# Side-chain swaps in a minibinder against a dinoflagellate ApaG domain

The target is an ApaG domain-containing protein from Dinophyceae, and the sequence used may be one domain of it.

Target sequence: MRGVEVTASCVYMPEHQAGWSYSISMRLVGTAAERGFKSCQLKSRKWAIKVEGEPEEIVRGEGVIGFFPILEDGGWRLNRESDPHGQYDAPQGHQAGHFRYQSCSGRSRSTRGTFGGELQMFPGTIQRPEGEPFWVRLEPFRLYVTDFHF

Its site combines strand residues, including R45, E57, V59 and Q102 to S105, with loop residues such as H16, I65, F67, D89 and R107. The starting design is a 71-residue minibinder that meets this surface with helix 2, helix 3 and the loop between them.

Starting sequence: MTKEEAMEKLDRLAEMAKAAETKEEMEEVLRLLEEEQEVVLAQDFSFSDQDELMTVIEKWKYILRYRIAEQ

A model of the two together, with the target as the first chain:
Amino acid sequence: MRGVEVTASCVYMPEHQAGWSYSISMRLVGTAAERGFKSCQLKSRKWAIKVEGEPEEIVRGEGVIGFFPILEDGGWRLNRESDPHGQYDAPQGHQAGHFRYQSCSGRSRSTRGTFGGELQMFPGTIQRPEGEPFWVRLEPFRLYVTDFHF
Amino acid sequence: MTKEEAMEKLDRLAEMAKAAETKEEMEEVLRLLEEEQEVVLAQDFSFSDQDELMTVIEKWKYILRYRIAEQ
């Protein structure tokens, strides 16, 4: 959507009370002309897990795992201003490929459900936007339990 | 353990991560973060609390993995 590709997967962790582990992957696709911007920066996230027989659970927050990645052609980079101690131990400059991270959903009692949500992106950067912010929707997908873990 | 106790331990691990200078030190902190991840995942925390704790864990694992790869 808007030239931002978001891919997700989930695994139920029956040995943990945390419930679902989820992995999120994102990149730009197409050309800057087709998108209407050369780069965009993640501002915020909303994730929702709905398991059978339980209320929907939502996480909202700024960034993902404490980062505000800037997506650009062929890769991504991190915003240096997001390091409050001036530390630049994180990746600097362009990093090839997808920006990827993993997290978990918290407690769940069921192996049936859906995962979905959306990411808020700013064309350009948050500090110097090149257009109106937009939301990239992750279509809800079914959560699966692997049958072969013992 | 309480969420506050878990966060206090993660704050200490974050300081260790910041202080790590050698590959061996970084790998040790990474191992400790992985151990703490298992402890956190075993707790009966809400989605919001679990996400907050996992945010700190994943951030520092990400940083350390990058720094180790630079070695």

All structures and binding outcomes here are predicted by computer, and none is measured. Each round alters the parent, meaning the best design so far.

## Round 1. Positions 54 and 66

The swaps are M to L at position 54 and Y to V at position 66, both in helix 3. Binder M54 grazes target S103 and C104, while Y66 rests on target A90 and P91.

With these swaps built in, the target is predicted to find the binder a looser partner, so the parent stays. The variant cannot be placed reliably on the target. Valine's poor fit in helices may contribute, but the two swaps cannot be judged separately.

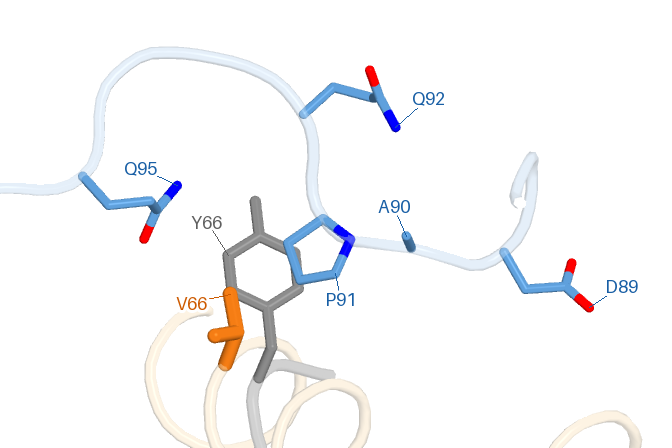
Y to V at binder position 66, with the old side chain gray, the new one orange and target residues, including A90 and P91, blue. Throughout, dashed lines are the polar contacts of just the one model drawn; only those that persist from model to model count as bonds in the text.

## Round 2. Positions 48 and 59

Helix 3 takes S to R at position 48 and K to Q at position 59. Binder S48 only brushes target V59, and K59 lies against target F67.

The resulting complex is likely looser than the parent's, and both swaps are dropped. No dependable binding arrangement emerges, so contacts cannot show whether the bulkier arginine or the loss of lysine's long chain is responsible.

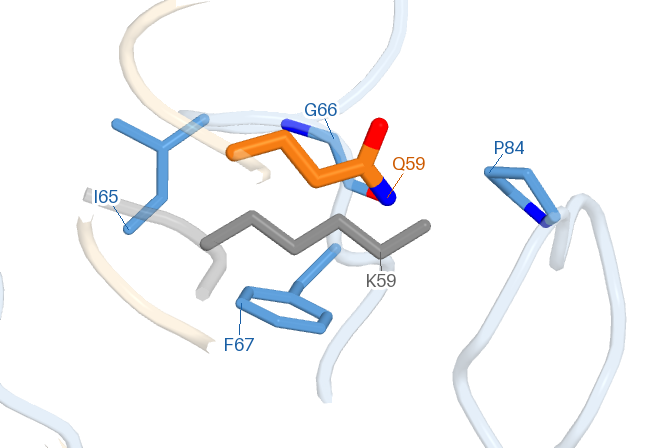
K to Q at binder position 59, with target I65, G66 and F67.

## Round 3. Positions 58 and 66

This round pairs E to M at position 58 with Y to D at position 66. In helix 3, E58 sits against target I65 and Q102, and Y66 against target A90 and P91.

This variant is predicted to bind far more tightly and becomes the parent. Binder M58 keeps the glutamate's partners and also reaches target S103 and C104, while D66 retains target P91. Binder Q50 gains a hydrogen bond to the backbone of target G106, although binder D51 loses one to target Y22. Methionine plausibly helps by replacing a charge beside the nonpolar I65 with a flexible hydrophobic chain, but D66 may share the credit.

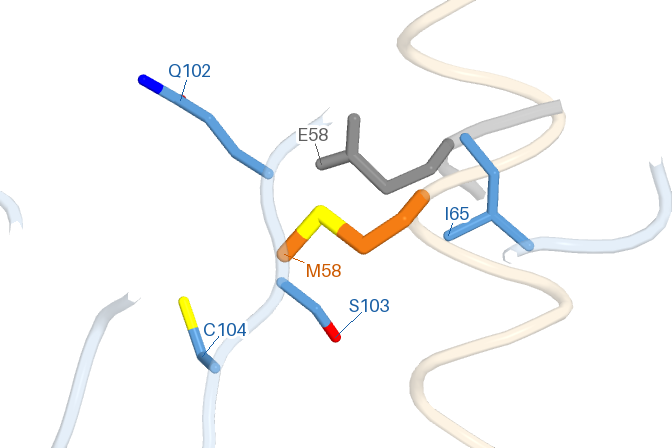
E to M at binder position 58, with target I65, Q102, S103 and C104.

## Round 4. Position 37

The single swap is Q to Y at position 37 in helix 2, where glutamine leans on target H16 and hydrogen-bonds to it.

The target is expected to find this binder a looser partner, and Q37 stays. Tyrosine preserves both interactions and adds target C104. However, binder L41 loses C104, binder F47 loses target I49 and V59, and binder E34 comes near the similarly charged target E15. The large ring may win its new contact by disturbing the fit elsewhere.

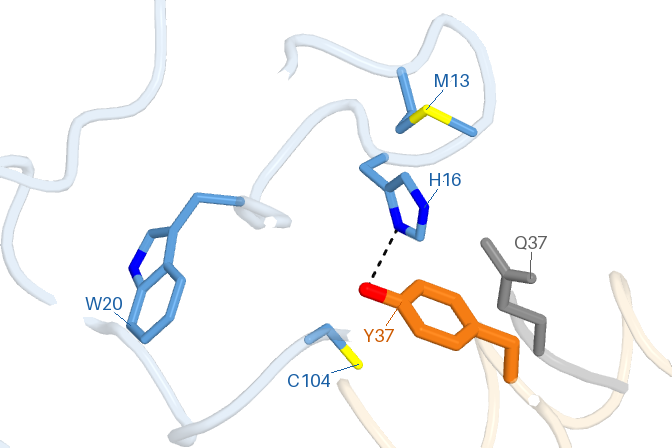
Q to Y at binder position 37, with target H16 and C104.

## Round 5. Positions 45 and 51

The swaps are F to L at position 45, in the loop, and D to H at position 51, in helix 3. Binder F45 skims target R107, while D51 forms a salt bridge with target R45 and touches target V59.

The complex bearing these swaps is likely far looser, so the parent is kept. Its geometry is uncertain. Histidine cannot supply the negative charge that pairs with R45, which is a reasonable explanation, though the loop swap may also matter.

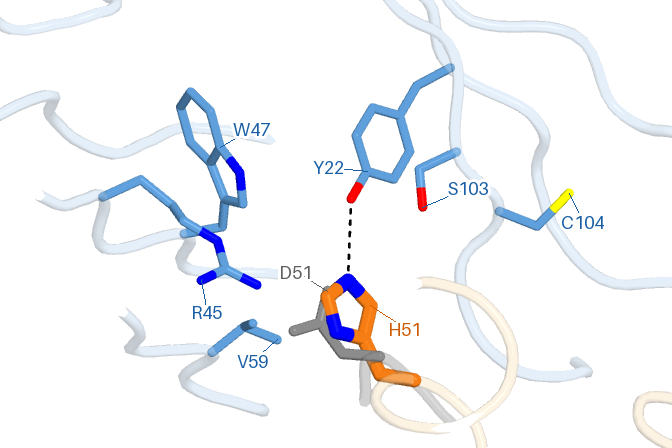
D to H at binder position 51, with target Y22, R45 and V59.

## Round 6. Position 42

Helix 2 takes A to G at position 42, where alanine makes only marginal contact with target R109.

The variant is predicted to bind much like the parent and is not adopted. Glycine has no consistent target partner, and a few contacts lapse elsewhere, including binder M54 with target C104. The alanine methyl group appears to contribute little.

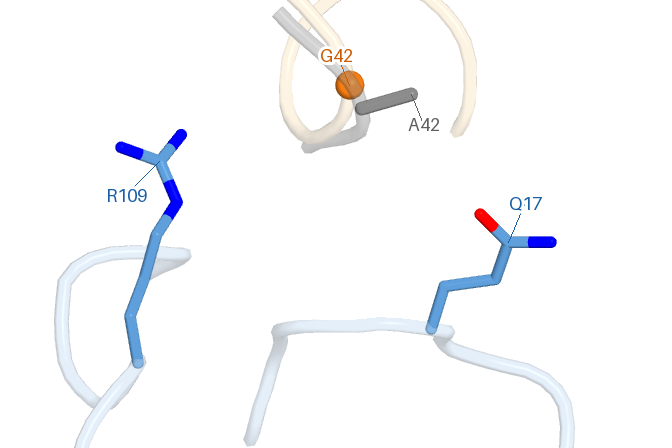
A to G at binder position 42, with target Q17 and R109.

## Round 7. Position 47

The swap is F to A at position 47, early in helix 3. The parent's phenylalanine lies across target I49, E57, V59 and R107.

With alanine here, the target is predicted to find the binder a tighter partner, and this design becomes the parent. Binder A47 touches only target E57, and binder Q50 gives up packing against target S105 and G106. Lost contacts do not explain the gain. One possibility is that a bulky ring sits awkwardly between the charged E57 and R107, where a small, helix-favoring residue fits easily.

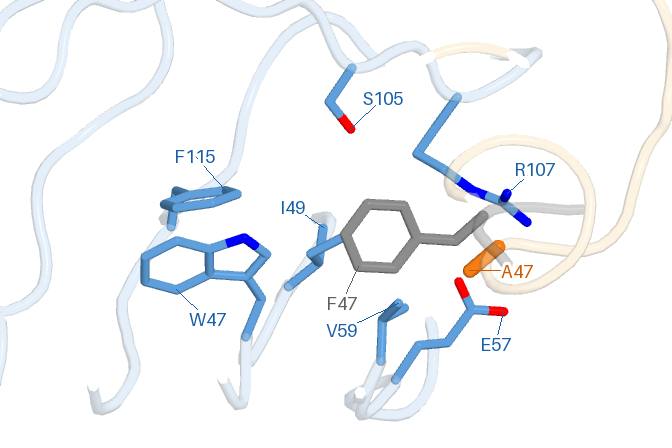
F to A at binder position 47, with target I49, E57, V59 and R107.

## Round 8. Positions 38 and 63

The swaps are E to N at position 38, in helix 2, and I to Y at position 63, in helix 3. Binder E38 rests on target H16 and hydrogen-bonds to it and to the backbone of target Q17. Binder I63 contacts target Y88.

This complex is likely far looser than the parent's, and neither swap is kept. Binder N38 holds H16 but not Q17, and Y63 shifts to target Q87. Binder M58 and K59 lose target C104 and F67, respectively. The larger residue at 63 may unseat helix 3, but its effect is not isolated.

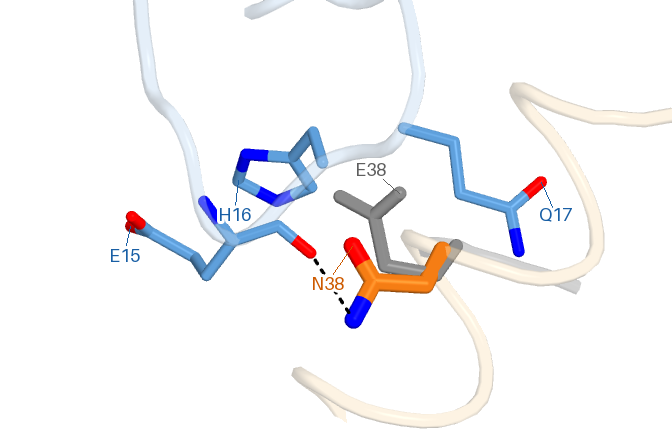
E to N at binder position 38, with target E15, H16 and Q17.

## Round 9. Position 58

This round makes the swap M to I at position 58, where methionine lies against target I65, S103 and C104.

Predicted binding is far looser, so M58 stays. The model finds no convincing placement for the variant. Since both residues are hydrophobic and similar in size, shape is the likely cause: isoleucine branches next to the backbone and lacks methionine's reach toward the target strand.

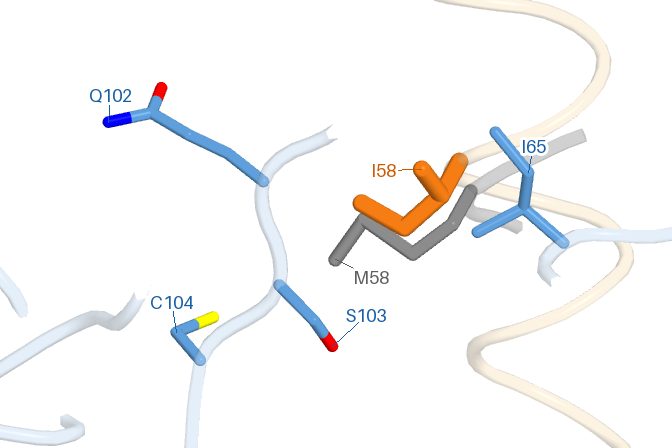
M to I at binder position 58, with target I65, Q102, S103 and C104.

## Round 10. Position 46

The binder's loop takes S to E at position 46, where serine lightly touches target R107.

The target is expected to find this an essentially unchanged partner, and the parent stands. Glutamate also only grazes R107, forming no salt bridge. An opposite charge nearby apparently adds little unless the groups actually pair.

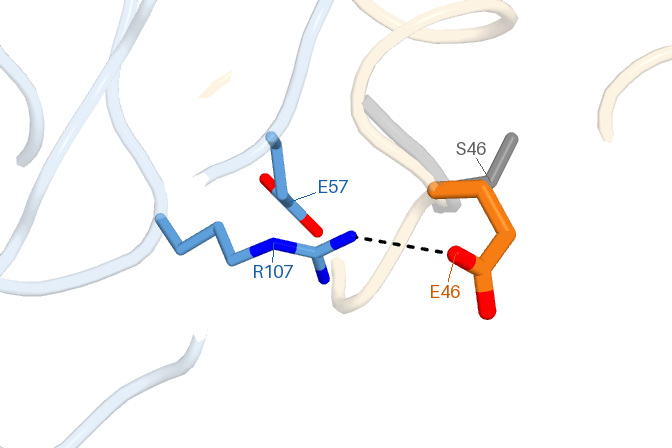
S to E at binder position 46, with target E57 and R107.

## Round 11. Positions 47 and 63

The swaps are A to R at position 47 and I to Y at position 63. Binder A47 touches target E57, and I63 touches target Y88.

The complex is likely far looser with this pair, which is discarded. No trustworthy structure shows whether arginine reaches E57. It could crowd the site or repel target R107, but Y63 also features in the large predicted loss of round 8 and could be responsible.

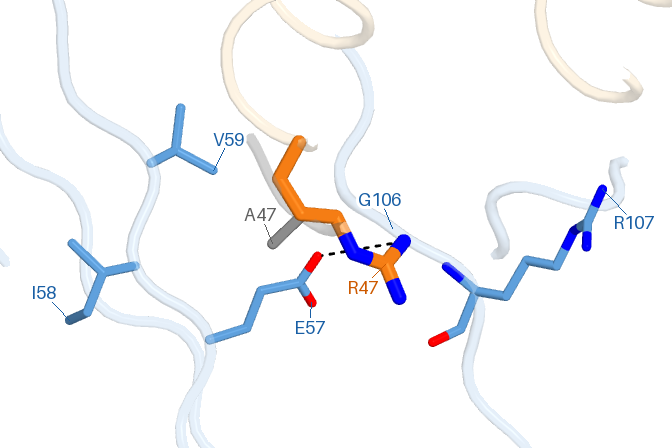
A to R at binder position 47, with target E57, V59 and R107.

## Round 12. Positions 38 and 51

This round combines E to H at position 38 with D to R at position 51. Binder E38 hydrogen-bonds to target H16 and the Q17 backbone, while D51 pairs with target R45 and rests on V59.

The variant is predicted to bind far more loosely, and the parent is retained. Its position on the target is unresolved. Arginine would replace attraction to R45 with repulsion, a reading consistent with round 5, although H38 may add to the loss.

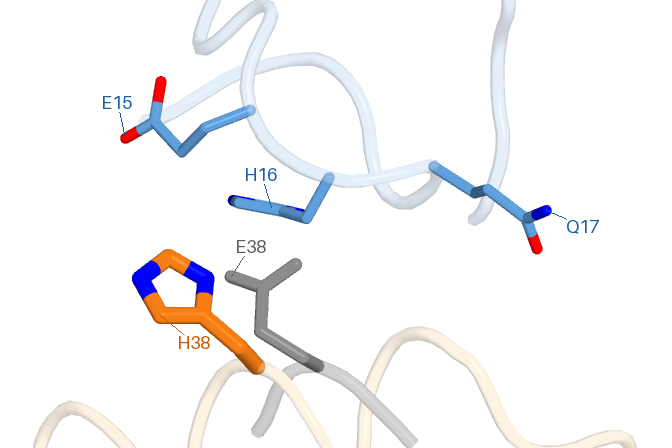
E to H at binder position 38, with target E15, H16 and Q17.

## Round 13. Positions 38 and 55

The swaps are E to S at position 38 and T to Q at position 55. Binder E38 engages target H16 and Q17, and T55, midway along helix 3, contacts target I65.

With both in place, the target is predicted to find the binder a tighter partner, making this the new parent. Binder Q55 keeps I65, hydrogen-bonds to its backbone and also lies against target R45, whereas S38 scarcely reaches H16. Binder M58 regains target Q102, and binder I63 trades target Y88 for D89. Glutamine's longer reach plausibly drives the gain, though neither swap is tested alone. The E38 hydrogen bonds appear dispensable here.

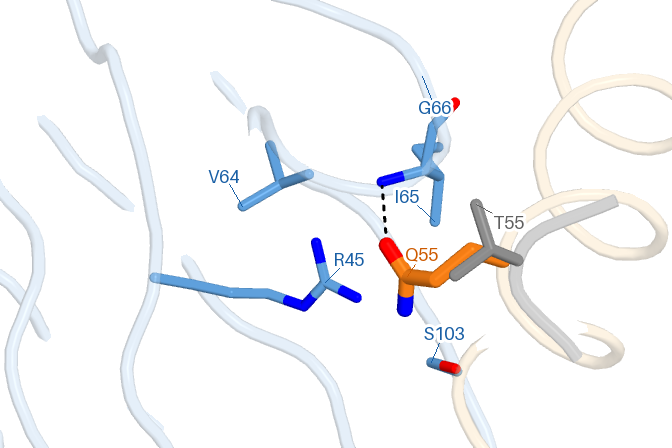
T to Q at binder position 55, with target R45, V64 and I65.

## Round 14. Positions 51 and 63

Helix 3 takes D to K at position 51 and I to V at position 63. Binder D51 bridges to target R45 and touches V59, while I63 sits against target F67 and D89.

The resulting complex is likely far looser, and the swaps are dropped. No reliable pose is available. Lysine would face R45 with a like charge, again suggesting that the salt bridge matters, but the shorter valine may also weaken packing.

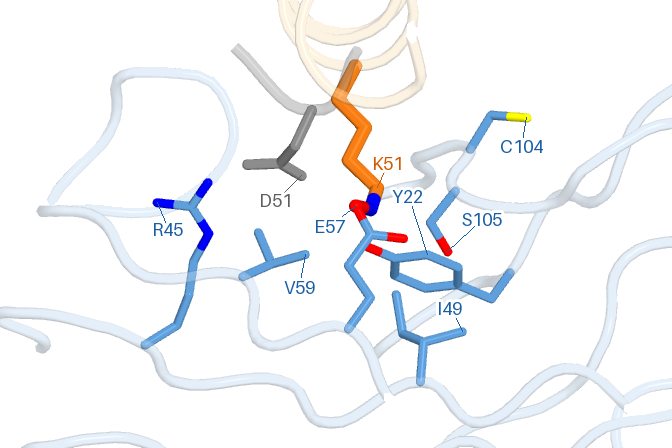
D to K at binder position 51, with target Y22, R45 and V59.

## Round 15. Position 37

The swap is Q to I at position 37, where glutamine contacts and hydrogen-bonds to target H16.

This variant is predicted to bind about as well as the parent, which stays. Isoleucine loses the hydrogen bond but rests on target H16 and C104, and binder K59 gains a hydrogen bond to target Q87. Gains and losses seem to cancel, and isoleucine may be easier to accommodate than the tyrosine of round 4.

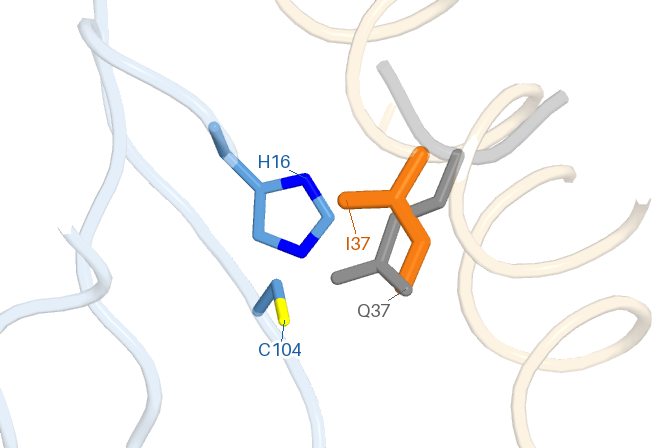
Q to I at binder position 37, with target H16 and C104.

## Round 16. Positions 58 and 62

The swaps are M to F at position 58 and Y to F at position 62, both in helix 3. Binder M58 contacts target I65, Q102 and S103, and Y62 covers target I65 and F67.

The complex is likely about as tight as the parent's, so neither swap is adopted. Binder F58 exchanges target I65 for C104, while F62 keeps the tyrosine's partners and adds target F99. Unless the swaps offset each other, position 58 accepts another far-reaching hydrophobic residue and position 62 does not need its hydroxyl.

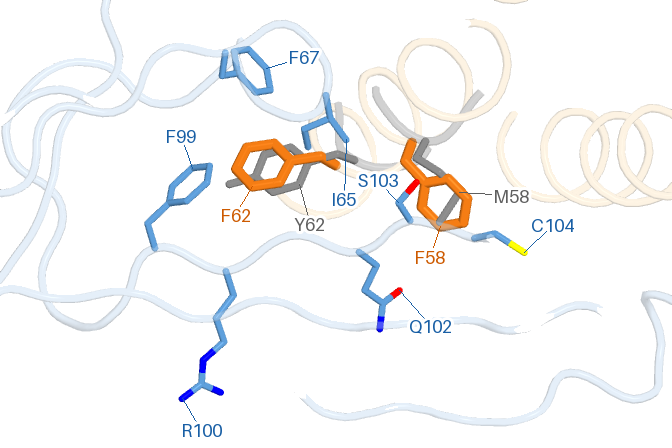
M to F at binder position 58 and Y to F at position 62, with target I65, F67, F99 and Q102 to C104.

## The final design

The best design is that of round 13, predicted to bind far more tightly than the start. It carries E to S at position 38, F to A at 47, T to Q at 55, E to M at 58 and Y to D at 66, and its interface is modelled with confidence.

Final sequence: MTKEEAMEKLDRLAEMAKAAETKEEMEEVLRLLEEEQSVVLAQDFSASDQDELMQVIMKWKYILRDRIAEQ

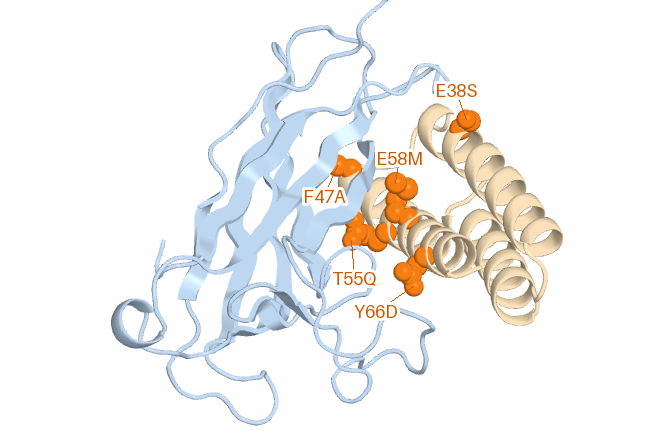
The final complex, with the target pale blue, the binder pale orange and side chains that differ from the start as orange spheres.

## What this target wants from a binder

The predictions favor an interface carried mainly by helix 3. At binder position 58 they favor a hydrophobic side chain long enough to reach the target strand around S103, such as methionine. They favor aspartate at 51, paired with target R45; glutamine at 55, bonded to the target I65 backbone; and a small residue at 47. An aromatic ring at 62 and isoleucine at 63 cover target F67. Supporting contacts join binder Q50 to the target G106 backbone, binder R67 to target D89, and binder Q37 to target H16.

Single swaps argue against isoleucine at 58, phenylalanine at 47 and tyrosine at 37. Replacing D51 or placing tyrosine at 63 consistently accompanies large predicted losses, though only in paired swaps. More contacts do not guarantee tighter predicted binding: trimming position 47 removes several and still improves the design.